Designing a minibinder for an AbiEii/AbiGii toxin family protein

The target is a bacterial nucleotidyl transferase of the AbiEii/AbiGii toxin family.

Target sequence: MIPQRNLSLLSNRLAQKGGRRIPETILERDYCISWFLVELSHNPLKDILLFKGGTAIKKCYIPEYRFSEDLDFTLGEELPFEDIQKNLNIIFEQTQQASGIKLYFSHQDRYTHENSYTFFLGYEGPLPGSTGKEVKVDITIREQIVFPIENRPVLKEYYEYEDLPEDALILVYSLAEIAAGK

Starting binder sequence: SAEARSRELERLRRELQEFMREMEARAERASSSGNAEKRRRRVERFLENAAEILRVLERIMEEEEEEEEEEQ

Co-folded model of the target and the binder:
């Protein structure tokens, strides 16, 4: 796990490029999301969860894209949520072993709709405290996909994410498919 | 490298523009269909979302060109 100082250095560096200052809390979330995606690439869910949405644009295509608070996936084959949850717990354990980041289901609120599952990913990263640190995760159960799914690296967006591997591949929507779904 | 990234950004731009042109052509062909209005609205939404992504890509490419000129 990177030290808290690395988030401060990144916040300062991004501000020096003439942009608005990005709070360290937003950078911590972004960093923890990257580690979750890296460990997803090592789990059987990597072949089943298809990454999409604005976060997919940033993590797999355009690092300069806007920061997002959500993770969006499509379930590429039928799998009961219980089996998804079992694999997510394995991902949480592997993330802690590889990075020291603690990932967990942040509260009992889980929403099942006819066409989606929603849960909240809690994280404890380089910054102290855990209050309000969560990412909403949506998994769409049935979605028609027109353009080919891509197998792309989880980008190491910033060199301040020093411990992040650069060779993790995940399944992701094409930019055209993301545009079609937004 | 900067050259590899520049090529990747240009590839993504071209790919998205090609998809936008294809979707526009599909909308024109579907105008006589029973579902033409629903399909047209979907295409318009796609074109709006794609244009947003394209504007971000073009801004990044322009900013990187300016940075390269200042460093030289």
């Amino acid at each position: 796990m990177i030290p808290q100082r690395n988030l401060s250095l990144l916040s300062n560096r991004l501000a020096q490029k003439g942009g608005r200052r990005i709070p360290e809390t937003i950078l911590e979330r972004d960093y923890c999301i990257s580690w979750f995606l890296v460990e997803l690439s090592h789990n059987p869910l990597k072949d089943i969860l298809l990454f999409k949405g604005g976060t997919a644009i940033k993590k797999c295509y355009i690092p300069e894209y806007r920061f997002s608070e959500d993770l969006d996936f499509t379930l590429g084959e039928e799998l009961p949520f219980e089996d998804i949850q079992k694999n997510l717990n394995i991902i949480f354990e592997q993330t802690q072993q590889a990075s020291g980041i603690k990932l967990y289901f942040s509260h009992q609120d889980r929403y099942t709709h006819e066409n989606s599952y929603t849960f909240f990913l809690g994280y404890e990263g380089p910054l102290p405290g855990s209050t309000g640190k969560e990412v909403k995760v949506d998994i769409t159960i049935r979605e028609q996909i027109v353009f080919p799914i891509e197998n792309r690296p989880v980008l190491k967006e910033y060199y301040e994410y020093e411990d992040l591997p650069e060779d993790a591949l995940i399944l992701v929507y094409s930019l055209a498919e993301i545009a079609a779904g937004k | 490298s900067a050259e590899a990234r520049s090529r990747e950004l240009e590839r993504l731009r071209r790919e998205l523009q090609e998809f936008m042109r294809e979707m526009e052509a599909r909308a024109e062909r579907a105008s006589s269909s029973g579902n033409a209005e629903k399909r047209r609205r979907r295409v318009e939404r796609f074109l709006e979302n794609a244009a947003e992504i394209l504007r971000v890509l073009e801004r990044i490419m322009e900013e990187e060109e300016e940075e390269e000129e200042e460093e030289q």

All structures and binding effects described here are predicted by computation, and none has been measured in a laboratory.

Q: The starting binder is the first template, meaning the best design so far. Ile60, in its second helix, packs against target Glu64. If we introduce I60S, should we expect the binder to improve?

A: Yes, improvement is expected. Ser60 hydrogen-bonds to target Glu64, and a small hydroxyl group probably suits that carboxylate better than a hydrocarbon does. Elsewhere, binder Arg5 gains a hydrogen bond to the backbone of target Tyr61 and binder Ile53 reaches target Leu175, although binder Glu63 now lies near the like charge of target Glu64. This mutant becomes the template.

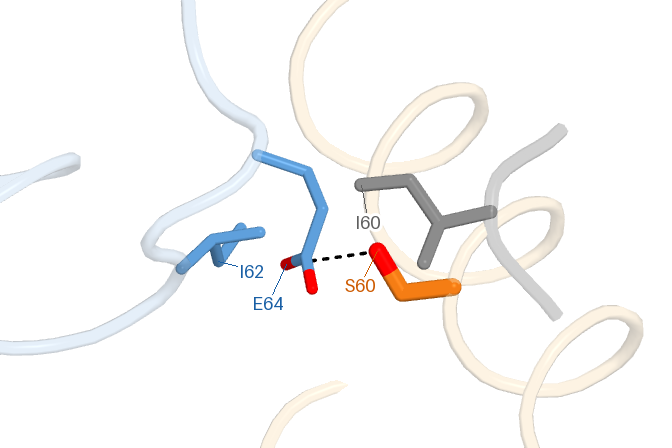
I60S beside target Ile62 and Glu64, with the old side chain in gray, the new one in orange and target residues in blue. The close-ups each come from a single predicted structure, whose polar contacts are dashed; the description keeps to bonds found in a majority of the models.

Q: Binder Ser60 hydrogen-bonds to target Glu64. Does S60H favour or disfavour binding?

A: It is predicted to disfavour binding. The mutant has no reliable modelled position on the target, so its contacts cannot be read. Histidine can also donate a hydrogen bond, but its ring may be too bulky for a site where serine outperforms isoleucine. Ser60 stays.

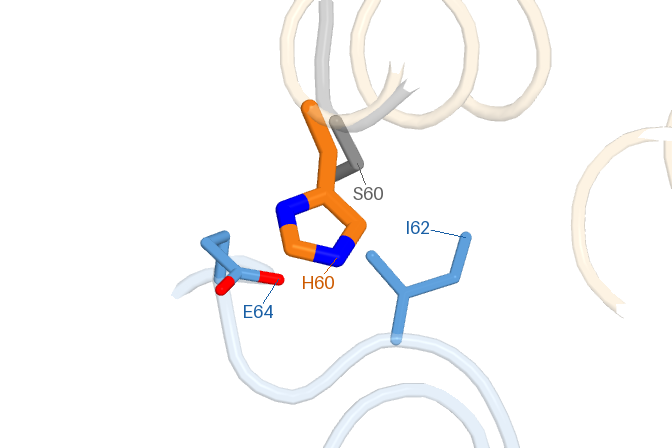
S60H with target Ile62 and Glu64.

Q: In the binder's second helix, Val56 packs against target Glu64 and Tyr65, while Glu63 sits near target Glu64. Is V56M + E63V expected to enhance or reduce affinity?

A: It is expected to enhance it. Met56 keeps both of valine's partners and adds target Ile62, Val63 only grazes target Glu64, and binder Leu57 gains contact with target Leu175. Fuller packing against this target loop and relief of charge repulsion could both contribute, and this mutant alone cannot separate them. Both changes enter the template.

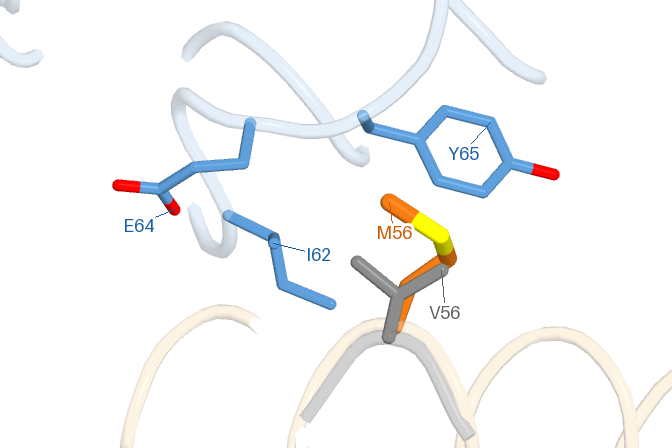
V56M with target Ile62, Glu64 and Tyr65.

Q: Leu12, in the binder's first helix, rests against target Tyr61 and Leu175. With L12Q, should we expect an improvement?

A: No, expect a decline. Gln12 touches the same residues, so the difference probably lies in its chemistry. An amide gives up water to sit against an aromatic ring and an aliphatic side chain, with no evident hydrogen bond in return. The template keeps Leu12.

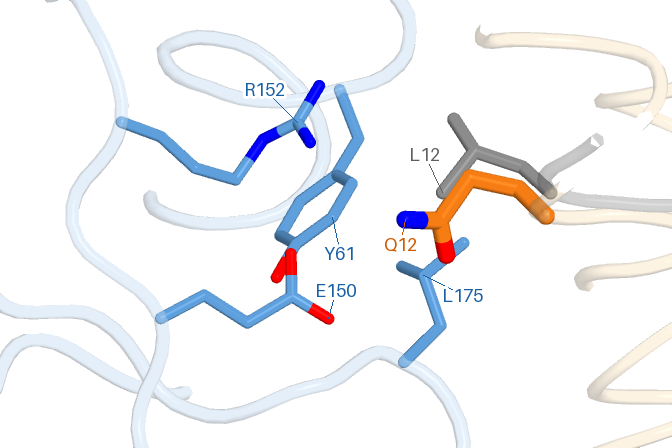
L12Q with target Tyr61, Glu150, Arg152 and Leu175.

Q: Binder Met56 lies across target Ile62, Glu64 and Tyr65. Comment on whether M56L favours or disfavours binding.

A: The prediction is that it disfavours binding. Leu56 holds on to target Ile62 and Tyr65 but loses Glu64. Binder Arg5 also moves away from the like charge of target Arg152, which is not enough to compensate. Leucine is hydrophobic too, but its shorter, branched side chain seems less able to follow the loop. Met56 stays.

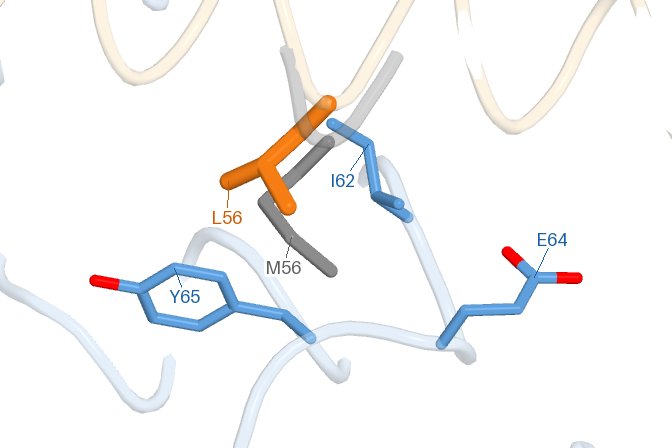
M56L with target Ile62, Glu64 and Tyr65.

Q: M56V replaces the same methionine, which touches target Ile62, Glu64 and Tyr65, with the original valine while keeping binder Val63. Is it expected to be affinity-enhancing or affinity-reducing?

A: It is expected to be reducing. Val56 reaches only target Tyr65, and binder Leu57 loses target Leu175. This isolates one half of the earlier pair: methionine makes a contribution of its own, probably through its reach, while the value of E63V alone remains unknown. The template is unchanged.

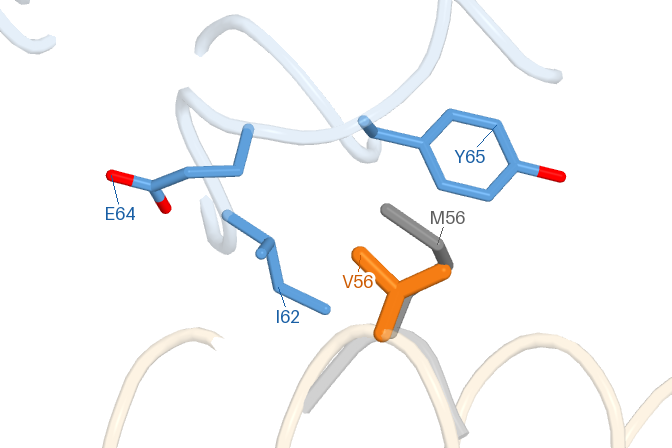
M56V with target Ile62, Glu64 and Tyr65.

Q: Next to Met56 and its contacts with target Ile62, Glu64 and Tyr65, binder Leu57 packs against target Ile62 and Leu175. If we introduce M56D + L57I, should the binder improve?

A: No, expect a steep decline. The mutant cannot be placed on the target with confidence. Aspartate would put a short, negatively charged side chain beside target Glu64 and hydrophobic Ile62, while isoleucine branches closer to the backbone than leucine and may fit differently. The aspartate is the likelier cause on chemical grounds, but neither change is tested alone. Both are dropped.

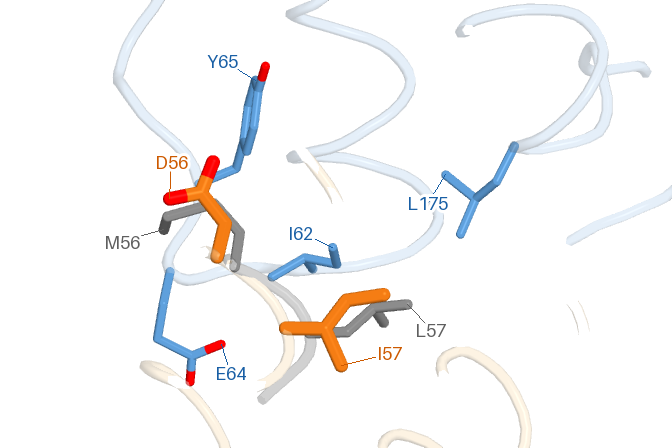
M56D + L57I with target Ile62, Glu64, Tyr65 and Leu175.

Q: Asn49, within the binder's second helix, hydrogen-bonds to the backbone of target Ala179 and packs against Ala179 and Lys182. Comment on how N49P affects binding.

A: It is predicted to disfavour binding strongly. Pro49 still touches both residues, but the hydrogen bond is gone, and binder Phe46 loses target Ala176 and Ala179. Proline has no side-chain amide to offer and no backbone NH to maintain the helix, so it probably both removes an anchor and distorts the neighbouring turn. Asn49 stays.

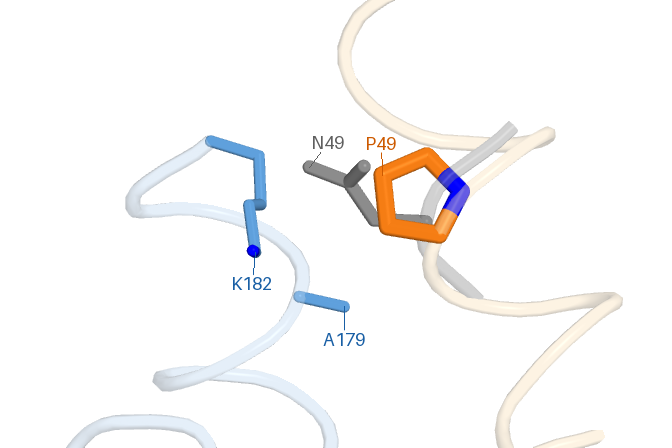
N49P with target Ala179 and Lys182.

Q: Glu8, in the binder's first helix, forms a salt bridge with target Arg152. Should E8D enhance or reduce the predicted affinity?

A: It is expected to enhance it. Asp8 makes the same salt bridge, so the contacts alone do not explain the gain. One possibility is that the shorter side chain holds its charge in place with less loss of flexibility. Asp8 joins the template.

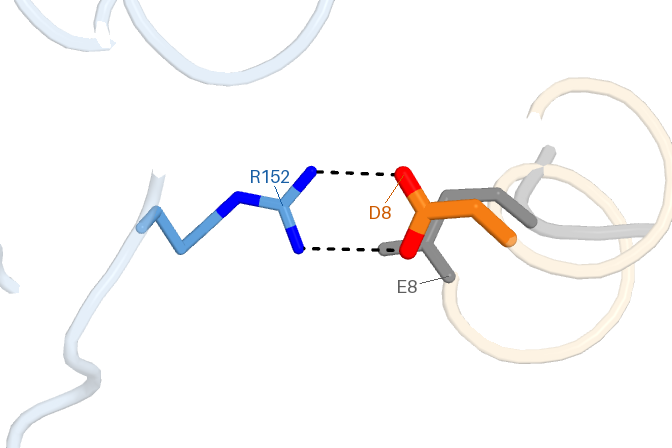
E8D with target Arg152.

Q: One helical turn from the new Asp8, binder Leu12 still packs against target Tyr61 and Leu175. If we introduce L12Q into this template, should we expect improvement?

A: No, a decline is expected here too. Gln12 again keeps both partners, and the change at position 8 does not appear to make this hydrophobic patch any more suited to an amide. Leu12 is retained.

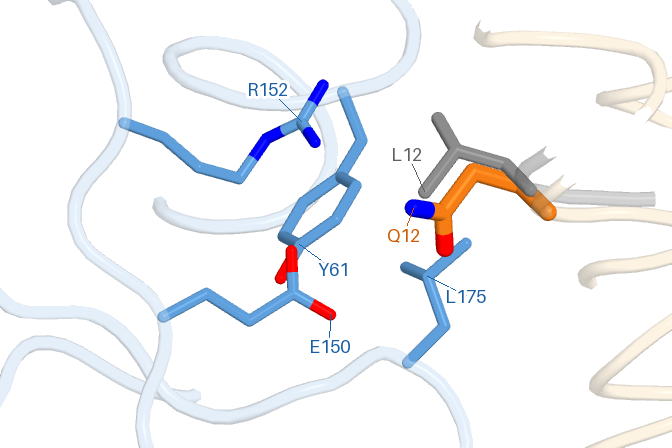
L12Q with target Tyr61, Glu150, Arg152 and Leu175.

Q: Glu37, early in the binder's second helix, has no lasting contact with the target. Does E37P favour or disfavour binding?

A: It is predicted to do neither. Pro37 also stays clear of the target. In contrast to position 49, this site is away from the interface and near the start of the helix, where proline is generally easier to accommodate. With no gain, the template keeps Glu37.

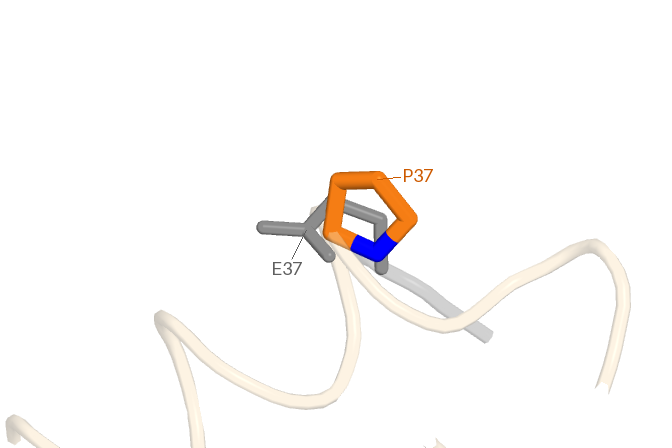
E37P, with no target residue near enough to be drawn.

Q: Neither Arg59 nor Glu66, further along the binder's second helix, touches the target consistently. Is R59Y + E66R expected to be affinity-enhancing or affinity-reducing?

A: It is expected to be enhancing. Tyr59 packs against target Glu64, while Arg66 makes no steady contact. Binder Glu52 gains a hydrogen bond to target Tyr65, binder Leu16 shifts from target Ala176 to Leu175, and binder Phe46 loses target Ala176 and Ala179. The tyrosine ring may help by covering more of the loop, but Arg66 could act indirectly on the acidic end of the binder's helix, so the credit belongs to the pair. Both are carried forward.

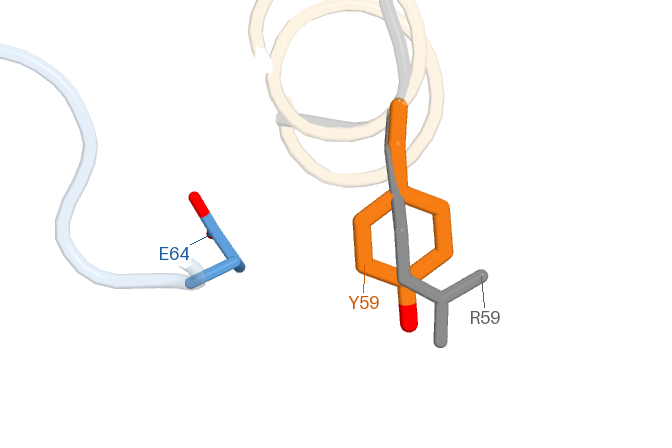
R59Y with target Glu64.

Q: The binder's own Glu64 starts out near target Glu64 but has no steady target contact in the current template. Should we expect E64V to improve the binder?

A: No, expect no meaningful change. Val64 makes no steady contact either, and there is apparently little repulsion left at this position to relieve. The template stays as it is.

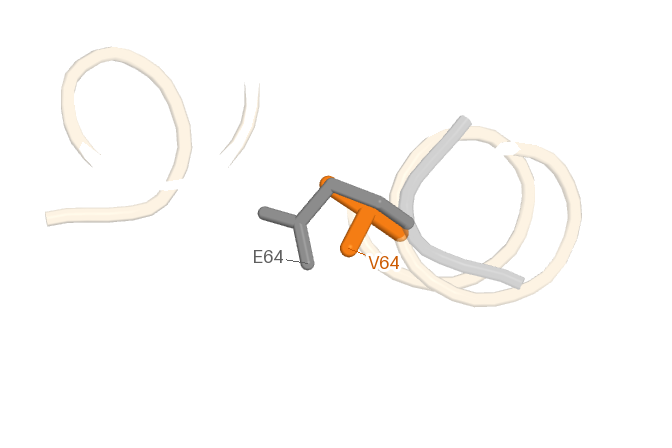
E64V in the binder, with no target residue close enough to show.

Q: Binder Leu12 packs against target Tyr61 and Leu175, whereas Arg55, in the second helix, has no regular partner on the target. Comment on whether L12Q + R55A favours or disfavours binding.

A: It is predicted to disfavour binding. Gln12 keeps leucine's partners, and Ala55 stays off the target. Binder Leu16 moves from target Leu175 back to Ala176, while binder Phe46 and Leu57 pick up target Ala179 and Leu175, respectively. Since L12Q alone sets back earlier templates, the polar amide is the likely cause, and the effect of R55A is unresolved. Neither change is kept.

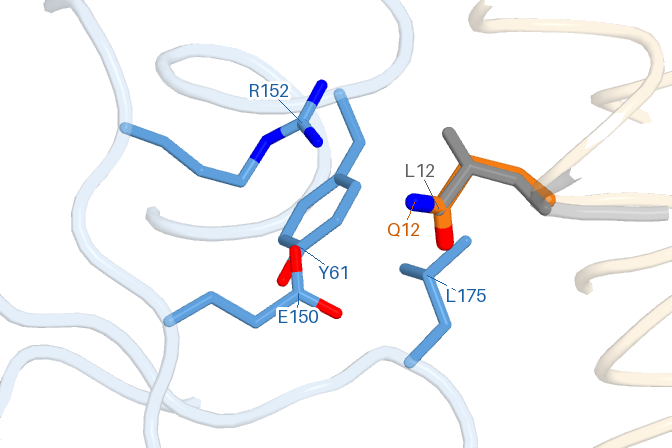
L12Q with target Tyr61, Glu150, Arg152 and Leu175.

Q: In the binder's first helix, Arg5 hydrogen-bonds to the backbone of target Tyr61 and lies near the like charge of target Arg152, while Glu22 makes no steady contact. Is R5F + E22Q expected to enhance or reduce affinity?

A: It is expected to reduce it. Phe5 only brushes target Tyr61, and Gln22 remains out of contact. Binder Phe46 regains target Ala176 and Ala179, and binder Leu57 gains target Leu175 as binder Leu16 loses it. Losing the backbone hydrogen bond plausibly costs more than removing the repulsion saves, though a role for E22Q cannot be excluded. The template keeps Arg5 and Glu22.

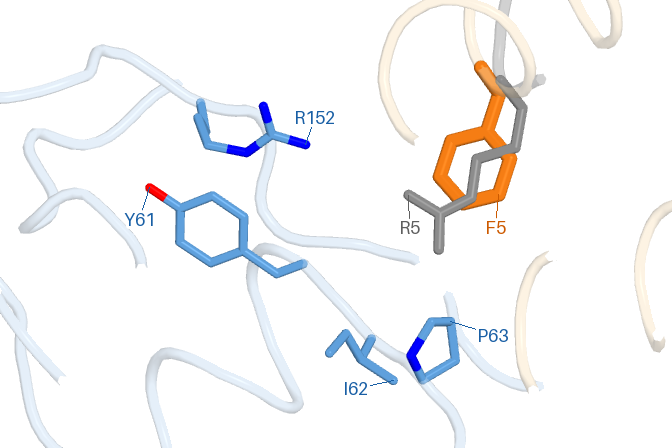
R5F with target Tyr61, Ile62, Pro63 and Arg152.

Q: Glu62, in the binder's second helix, does not touch the target consistently. If we introduce E62A, should we expect the binder to improve?

A: No, the prediction is essentially unchanged. Ala62 also makes no lasting contact, and both residues suit a helix, so the target probably has little way to distinguish them. Glu62 stays.

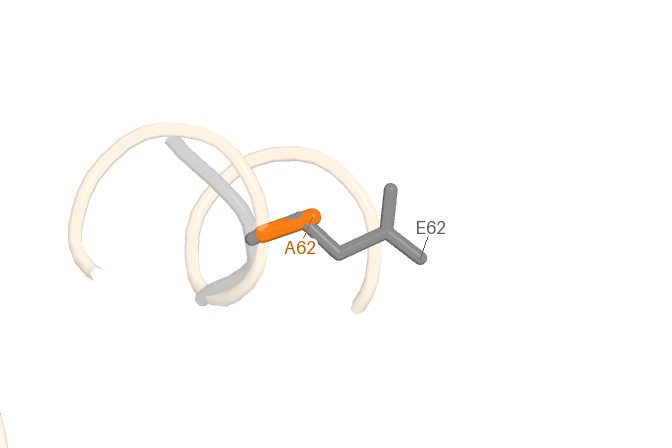
E62A, with no target residue within drawing range.

The best design overall carries E8D + V56M + R59Y + I60S + E63V + E66R. It is predicted to bind far better than the starting binder, and its interface is modelled with confidence.

Final binder sequence: SAEARSRDLERLRRELQEFMREMEARAERASSSGNAEKRRRRVERFLENAAEILRMLEYSMEVEEREEEEEQ

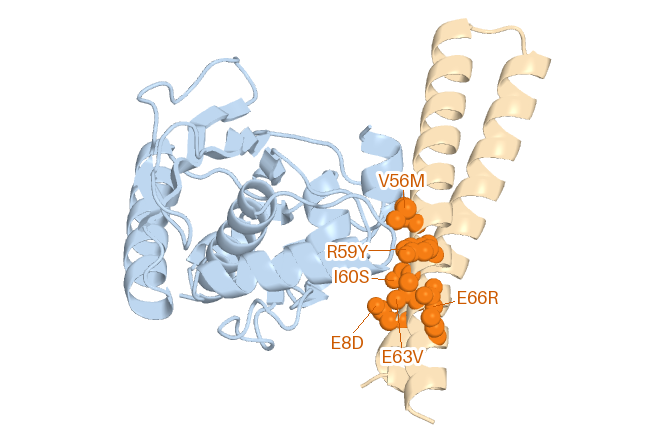
The whole final complex, with the target in pale blue, the binder in pale orange and the side chains that differ from the start as orange spheres.

Against this target, the predictions favour a hydrophobic centre bordered by well-placed polar groups. Binder position 12 prefers leucine to glutamine against target Tyr61 and Leu175. Binder Leu16, Phe19, Phe46, Ile53 and Leu57 extend the packing across target Ile57, Ile62, Phe147, Leu175, Ala176, Ala179 and Ala180, though none of them is varied alone.

Along the target loop from Ile62 to Tyr65, the predictions favour long, flexible methionine at binder position 56 and a small hydrogen-bond donor, serine, at 60. Binder Tyr59 and Glu52 add contacts there, with the tyrosine's benefit seen only together with Arg66. Elsewhere, the favoured binder residues are aspartate at 8 for target Arg152, and arginine at 5 and asparagine at 49 for the backbone of target Tyr61 and Ala179, respectively.

The predictions argue against an amide at binder position 12, shorter side chains at 56, bulk at 60 and proline at 49, and less certainly against an acid at 56 or phenylalanine at 5. The changes tried at positions 37, 62 and 64, away from the interface, make little predicted difference.